Designing a minibinder against a Poribacteria histidine kinase

The target is a histidine kinase from a Poribacteria bacterium, and the sequence used may be a single domain of it.

Target: MIHTLVRDWMAQELSTAEPQTEIVEAYQLMLTDQIRRLPVVTANRLVGIVTLSDLYRVFDLLSNTEQTLSQKLEQMTVGEVMTPDPVTVAEDATVGEAAQKMLENKISGLPVVDPVGVNLVGIITESDIFRIVAQEWSTRRHGSIQLPRRST

The starting binder, 67 residues long: SIEEQVEKLFSKIDKLAQVDDEDIKKKAKELKEELKEAKKGGKANSKILVIFKLLIMGLFNELMNQQ

The predicted pose of the binder on its target:
């Protein structure tokens, strides 16, 4: 596990959003792709992250409006609800380093960037960490079982 | 069908309108009226379903955070 690299376990087929993406469209994408978070990019450069939990807090943003709830929601963008400048991990970091960052920052998923720290190349999550642990446990007992990779 | 999905949304809203929280009840009743107007206006499409699904989940999240 201490020699396992983030790029070996990260999700690489990524759904992403842009800051101007409507939150309704971001929510639809999360439902369709069965994911709980979207990296937010501008020209493949990581600028934020938005989660299902961020979207579910929409009523905090809808207070004191003359518009109906549905009208206001329809106008909201990812840029208004995202976490800007998110904590990241490099693709050539170890999974242990990724896990440590998750613990230190109290977050369950990290965008993965290239070694320069500019371009989004993946995402790694707590579920990926658990999958690695499960494979290590299974490998020690059974020797040949490979667990399916999960996207989030 | 869209009609079946709209009825499922109404059912969820009705459950939220019955919780022991006046703010949540008020918001659930407001959502119900907005969905009724969308249905009457012939605007019940896949985008409207996503909008109201998100609003319902947001209200449910608000309820869970108060417990």
């Amino acid at each position: 596990m201490i020699h396992t690299l983030v790029r070996d376990w990260m999700a690489q087929e990524l759904s992403t959003a842009e800051p101007q993406t409507e939150i309704v469209e971001a929510y639809q994408l999360m439902l369709t792709d069965q994911i709980r978070r979207l990296p937010v990019v501008t020209a493949n450069r990581l600028v934020g992250i938005v989660t299902l939990s961020d979207l579910y807090r929409v009523f905090d943003l809808l207070s004191n409006t003359e518009q109906t709830l549905s009208q206001k929601l329809e106008q909201m963008t990812v840029g208004e609800v995202m976490t800007p400048d998110p904590v990241t991990v490099a693709e050539d970091a170890t999974v242990g380093e990724a896990a440590q960052k998750m613990l230190e920052n109290k977050i369950s998923g990290l965008p993965v960037v290239d070694p320069v720290g500019v371009n989004l190349v993946g995402i790694i999550t707590e579920s990926d960490i658990f999958r690695i642990v499960a494979q290590e446990w299974s490998t020690r007992r059974h020797g040949s079982i490979q667990l399916p990779r999960r996207s989030t | 069908s869209i009609e079946e999905q709209v009825e499922k949304l109404f059912s969820k809203i009705d459950k939220l309108a019955q919780v022991d929280d006046e703010d949540i009840k008020k918001k659930a009743k407001e959502l119900k009226e907005e969905l009724k107007e969308a249905k009457k206006g012939g605007k019940a499409n896949s985008k409207i379903l996503v909008i109201f699904k998100l609003l319902i989940m947001g209200l449910f999240n608000e309820l869970m955070n108060q417990q």

The site on the target is mostly helical. It includes nonpolar and aromatic residues such as Val24, Tyr27, Tyr56, Phe59, Leu69 and Leu73, along with polar ones such as Glu22, Arg57, Thr68, Ser70 and Glu74. The binder faces it with its second and third helices. All structures and binding effects here are predicted by computer, and none is measured.

Mutations are always in the binder. Each mutant is compared with the parent, the best design so far, which stays in place unless a mutant improves on it.

What happens when the starting design takes p.Glu30Phe and p.Leu59His?

The predicted effect is strongly negative. In the parent, Glu30 rests against target Leu69 and Leu59 against target Phe59. The mutant cannot be placed reliably. Polar histidine may be a poor substitute for leucine beside an aromatic ring, but either mutation could be responsible.

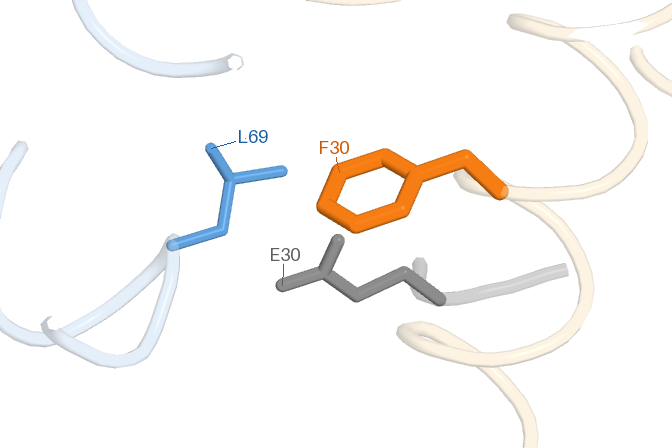
The p.Glu30Phe site near target Leu69, with the old side chain gray, the new one orange and target residues blue. In every panel, a dashed line is a polar contact in that particular model; the description keeps to bonds found in a majority of the models.

How do p.Leu55Phe and p.Glu62Ala, both in the third helix, fare?

They are predicted to destabilize the complex. Binder Leu55 sits against target Leu69, Ser70 and Leu73. The larger phenylalanine reaches target Phe59 and Leu62 but leaves Ser70, and binder Leu31 loses target Leu69, suggesting that the ring shifts its neighbors. Alanine at 62 gives up only a marginal contact.

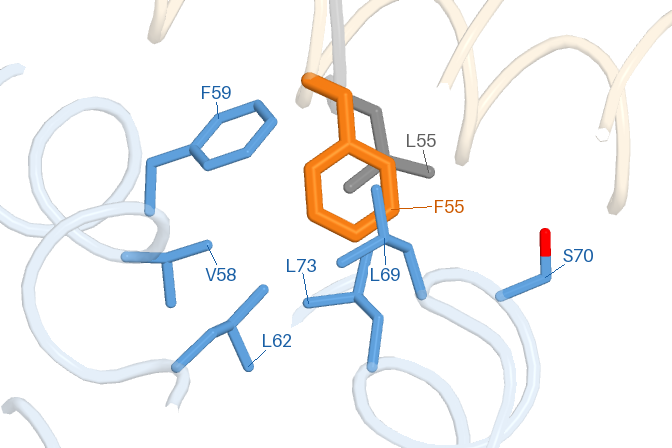
p.Leu55Phe among target Phe59, Leu62, Leu69, Ser70 and Leu73.

What comes of combining p.Leu54Ile, p.Gly58Asp and p.Glu62Ser?

The complex is predicted to be greatly destabilized. The parent's Leu54 nestles among target Ile23, Tyr27, Leu55, Tyr56 and Leu73, while Gly58 grazes Tyr56 and Phe59. No dependable binding arrangement emerges for the mutant. A reshaped side chain at 54 and a charge beside aromatic rings are both plausible causes.

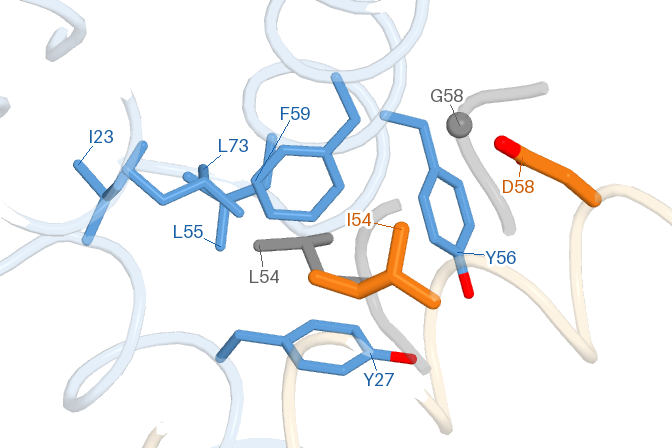
p.Leu54Ile and p.Gly58Asp with target Ile23, Tyr27, Leu55, Tyr56, Phe59 and Leu73.

And p.Leu54Ile paired with p.Glu62Asp?

The predicted effect is negative. Isoleucine keeps target Tyr27 and Leu55 but loses Ile23, Tyr56 and Leu73. It branches closer to the backbone than leucine and probably fills this pocket less well. Asp62 has no lasting hold on the target, and a new salt bridge from binder Lys27 to target Asp60 does not make up the loss.

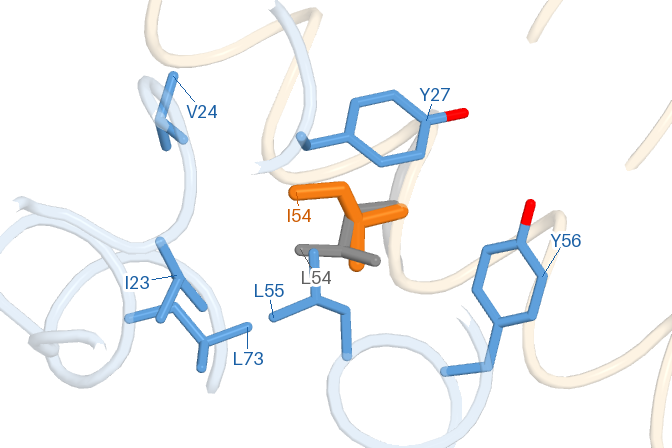
p.Leu54Ile in the pocket of target Ile23, Tyr27, Leu55, Tyr56 and Leu73.

What does p.Leu31Met do alongside p.Leu55Phe?

Together they are predicted to destabilize the complex severely. Methionine retains the contact with target Leu69. Phe55 again reaches target Phe59 and Leu62, this time leaving both Ser70 and Leu73, and binder Lys27 comes away from target Phe59. The ring may be too bulky to sit where leucine does.

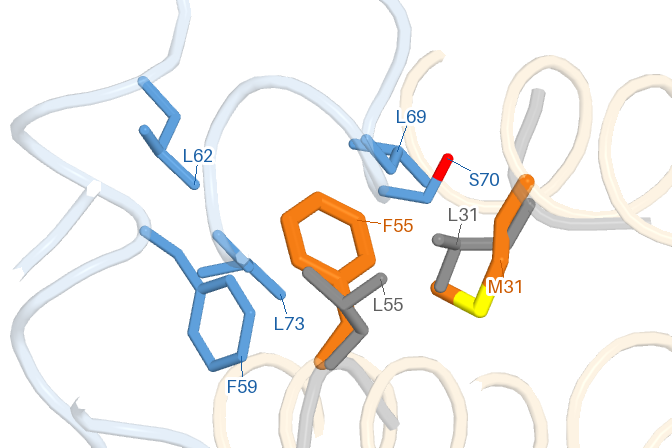
p.Leu55Phe and p.Leu31Met beside target Phe59, Leu62, Leu69 and Leu73.

How does the binder respond to p.Ile51Val and p.Phe52Met?

This mutant is predicted to destabilize the complex. Valine keeps isoleucine's contacts with target Val24, Ser70 and Glu74 and adds Leu73. Methionine only brushes target Ser70, where phenylalanine lay against it, and binder Lys47 loses its salt bridge to target Glu74. These shifts do not clearly explain the decline.

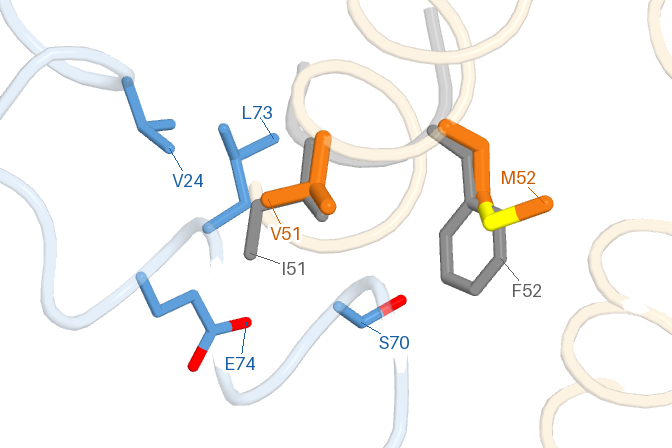
p.Ile51Val and p.Phe52Met near target Val24, Ser70, Leu73 and Glu74.

What follows from p.Ile51Thr, p.Lys53Leu and p.Asn61Tyr?

They are predicted to stabilize the complex, and this mutant becomes the parent. Thr51 gives up target Val24 but hydrogen bonds to Glu74, which isoleucine cannot do. Leu53 settles against target Tyr27, which lysine hardly reached. Tyr61 keeps target Tyr56 and adds contact and a hydrogen bond with Arg57. Any of these may contribute, and the gain comes despite losing the salt bridge from binder Lys47 to target Glu74.

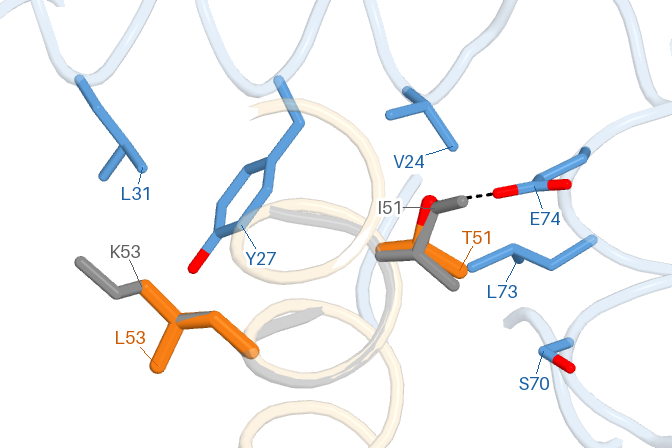
p.Ile51Thr and p.Lys53Leu with target Val24, Tyr27, Ser70 and Glu74.

What is the effect of p.Ile48Lys with p.Gly58Ala?

The predicted effect is positive, and both mutations pass into a new parent. Where isoleucine only skimmed target Glu74, Lys48 forms a salt bridge. Alanine's methyl group fits against target Tyr56 and Phe59, which glycine scarcely met, and alanine generally favors a helix. Binder Glu34 also gains a hydrogen bond to target Thr68. The share of each mutation is unknown.

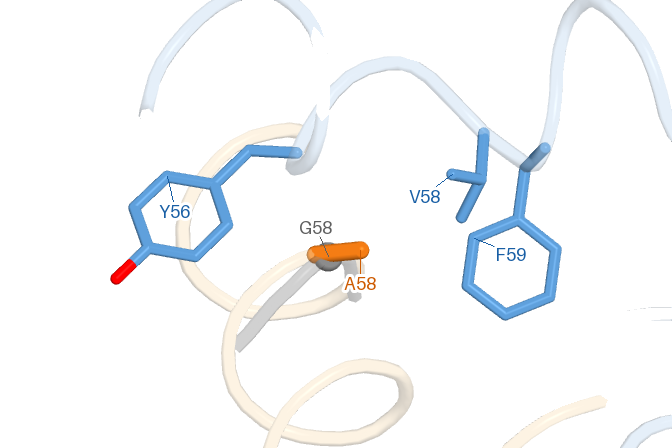
p.Gly58Ala beside target Tyr56, Val58 and Phe59.

Where do p.Lys27Leu and p.Thr51His lead?

They lead to a large predicted destabilization. The parent's Lys27 leans on target Phe59, and Thr51 fits among target Ser70, Leu73 and Glu74. The mutant's placement is uncertain. Histidine may be too wide for threonine's space, though the mutation at 27 could also matter.

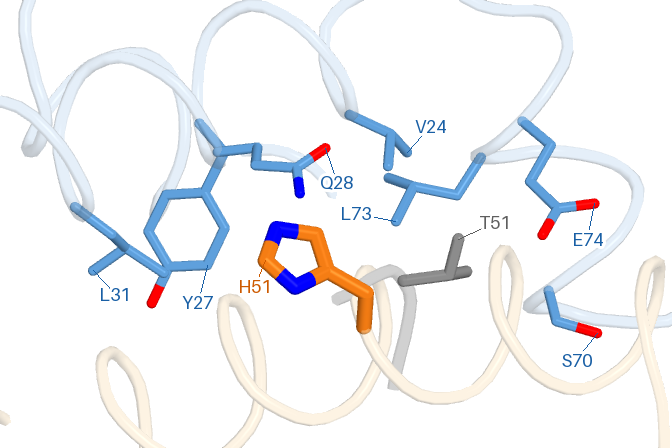
p.Thr51His laid onto the parent's pose, near target Val24, Ser70, Leu73 and Glu74.

How do p.Lys48Glu, p.Phe52Val and p.Leu55Ile work out?

The predicted effect is sharply negative. Glu48 loses the salt bridge to target Glu74, as expected for like charges. Ile55 keeps target Leu69 and Leu73 but drops Phe59 and Ser70, while position 52 stays marginal. Binder Glu30 and Leu31 also leave target Leu69, so the disturbance extends to the second helix.

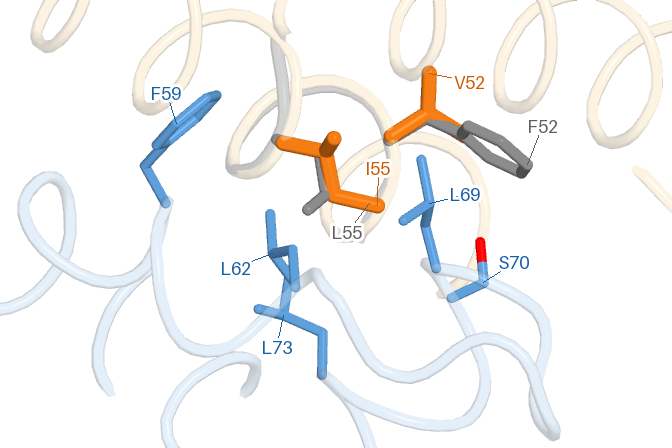
p.Leu55Ile and p.Phe52Val with target Phe59, Leu69, Ser70 and Leu73.

What about p.Glu30Gln, p.Lys47Arg and p.Val50Trp?

The predicted effect is neutral, so the parent stays. Gln30 still meets target Leu69, and Arg47 preserves the salt bridge to target Glu22. Trp50 keeps target Tyr27 and Gln28 and trades Val24 for Leu31 and Thr32. There seems to be room for a large ring here, without a net benefit.

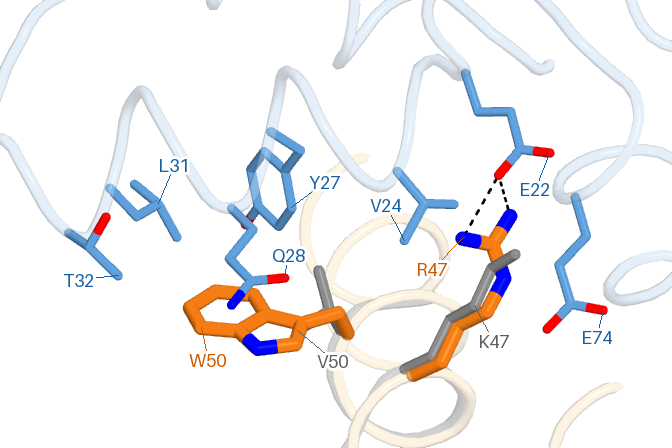
p.Val50Trp and p.Lys47Arg near target Glu22, Tyr27, Gln28, Leu31 and Thr32.

What happens with p.Lys48Arg and p.Tyr61Phe?

Predicted stability is about the same, and neither is kept. Arginine maintains the salt bridge to target Glu74 and adds a hydrogen bond to Ser70. Phenylalanine loses the hydrogen bond to target Arg57 but stays against Tyr56 and Arg57 and reaches Ser53. The charge at 48 and the ring at 61 may matter more than the exact residues.

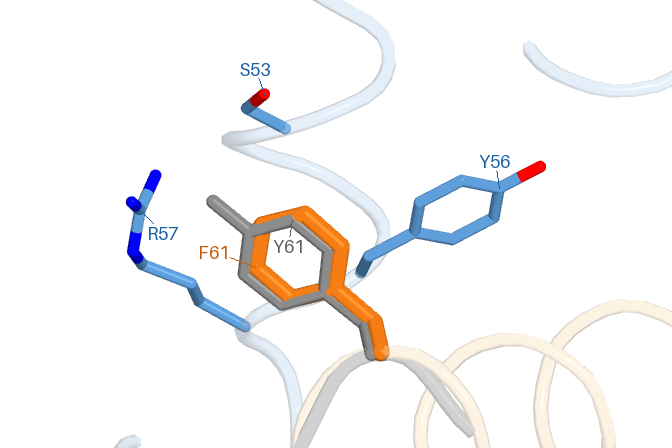
p.Tyr61Phe against target Ser53, Tyr56 and Arg57.

How does the complex take p.Glu34Leu, p.Ser46Thr and p.Phe52Arg?

It is predicted to be heavily destabilized. Binder Glu34 hydrogen bonds to target Thr68 and Ser70 and to the backbone of Leu69 and Ser70. Leucine can do none of this and merely grazes target Glu66. Binder Lys27, Glu30 and Leu31 lose their contacts too, suggesting that Glu34 anchors the second helix. Thr46 remains peripheral, and Arg52 finds no consistent partner.

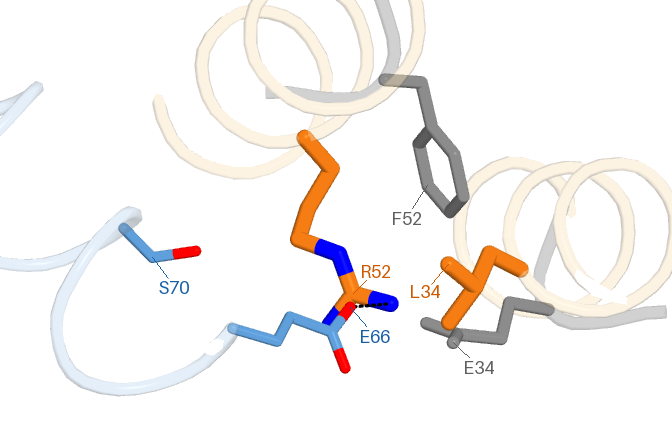
p.Glu34Leu and p.Phe52Arg near target Glu66 and Ser70, with the old binder laid onto the new pose.

What results from p.Glu30Met, p.Lys48Arg and p.Leu54Trp?

The predicted effect is strongly negative. Met30 keeps target Leu69, and Arg48 behaves as it did in the earlier, neutral mutant. Trp54 retains leucine's partners, adds target Val24 and hydrogen bonds to the backbone of target Leu55. Yet binder Leu53 loses target Tyr27. The added contacts may reflect crowding by an oversized ring.

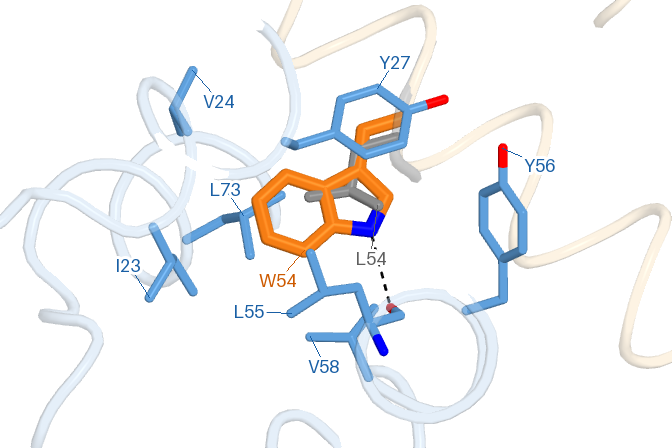
p.Leu54Trp among target Ile23, Val24, Tyr27, Leu55, Tyr56 and Leu73.

How does p.Leu54Asn fare with p.Ala58Gly?

The pair is predicted to destabilize the complex greatly, and no trustworthy arrangement is found. Asparagine would put a polar amide in leucine's nonpolar pocket, while glycine removes the methyl group facing target Tyr56 and Phe59. Since earlier parents are placed on the target with Gly58, asparagine is the likelier main cause.

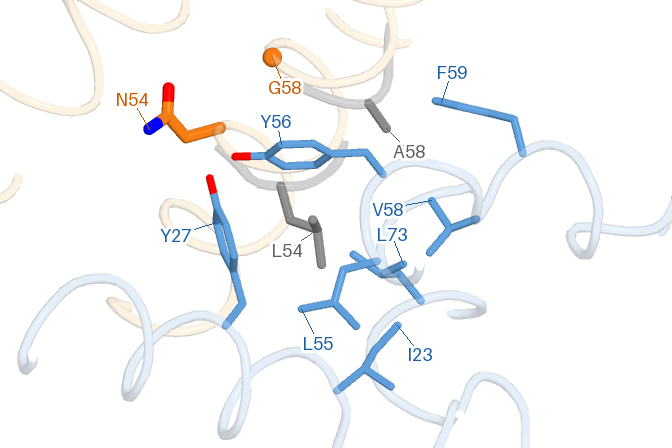
p.Leu54Asn and p.Ala58Gly laid onto the parent's pose, near target Tyr27, Leu55, Tyr56, Phe59 and Leu73.

What do p.Thr51Ile, p.Met57Glu and p.Ala58Gly do together?

Their predicted effect is negative. Ile51 regains target Val24 but cannot hydrogen bond to Glu74, and Gly58 falls back to glancing contact with target Tyr56 and Phe59. Glu57 still meets target Tyr56, now with a charged side chain. The result fits a preference for Thr51 and Ala58 without isolating either.

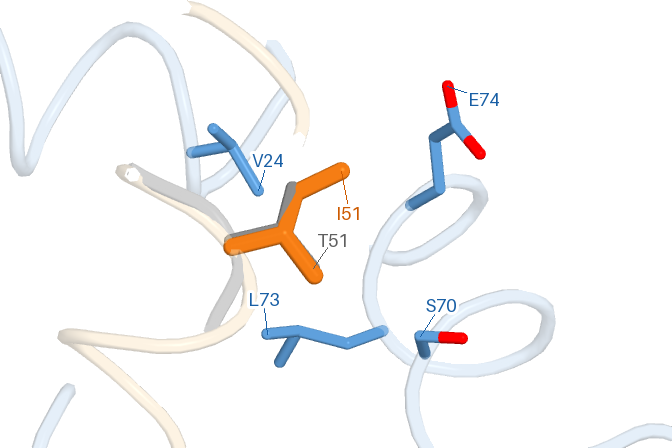
p.Thr51Ile with target Val24, Ser70, Leu73 and Glu74.

What comes of p.Glu34Asp and p.Glu62Met?

No clear change is predicted, and the parent remains. The shorter aspartate loses target Leu69 and the hydrogen bond to Thr68, but still bonds to the side chain and backbone of Ser70. Met62 makes fuller contact with target Phe59 than glutamate does. Either both mutations are mild or they offset each other.

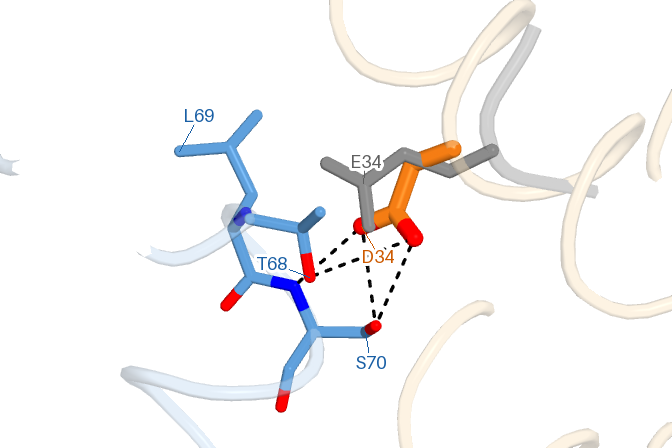
p.Glu34Asp beside target Thr68, Leu69 and Ser70.

How does the binder respond to p.Lys47Glu and p.Leu54Phe?

The predicted destabilization is large, and the mutant cannot be positioned with confidence. Glutamate at 47 would repel target Glu22, lysine's salt-bridge partner, and phenylalanine may overfill the pocket that holds binder Leu54. Either or both could account for the result.

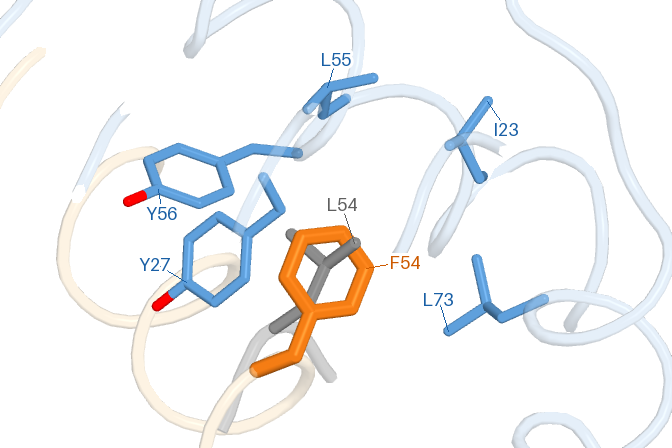
p.Leu54Phe with target Ile23, Tyr27, Leu55, Tyr56 and Leu73.

The best design overall carries p.Ile48Lys, p.Ile51Thr, p.Lys53Leu, p.Gly58Ala and p.Asn61Tyr. It is predicted to form a more stable complex than the starting design, with a confidently modelled interface.

Final design: SIEEQVEKLFSKIDKLAQVDDEDIKKKAKELKEELKEAKKGGKANSKKLVTFLLLIMALFYELMNQQ

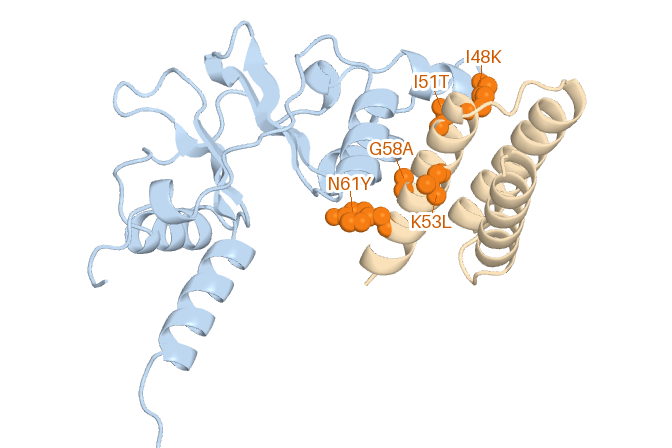
The whole final complex, with the target pale blue, the binder pale orange and side chains that differ from the start as orange spheres.

What does this target want from a binder?

The predictions favor a closely fitted nonpolar center on the third helix. Binder Leu54 fills the pocket of target Ile23, Tyr27, Leu55, Tyr56 and Leu73, and binder Leu55 covers target Phe59, Leu69, Ser70 and Leu73. Every mutant replacing either leucine fares worse, though always with other mutations present. Around them, the favored binder residues are leucine at 53 against target Tyr27, a small alanine at 58 against target Tyr56 and Phe59, and an aromatic ring at 61 against target Tyr56 and Arg57.

At the polar edges, the predictions favor an acidic side chain at binder position 34 for target Ser70 and its neighbors, positive charges at 47 and 48 for target Glu22 and Glu74, and threonine at 51 to hydrogen bond with target Glu74. Binder positions 50 and 62 appear more forgiving.

The predictions argue against aromatic or beta-branched residues at binder positions 54 and 55, a polar residue at 54, acids at 47, 48 or 58, histidine at 51 or 59, and losing the hydrogen bonds at 34. Fit and chemical match appear to matter more than simply touching more of the target.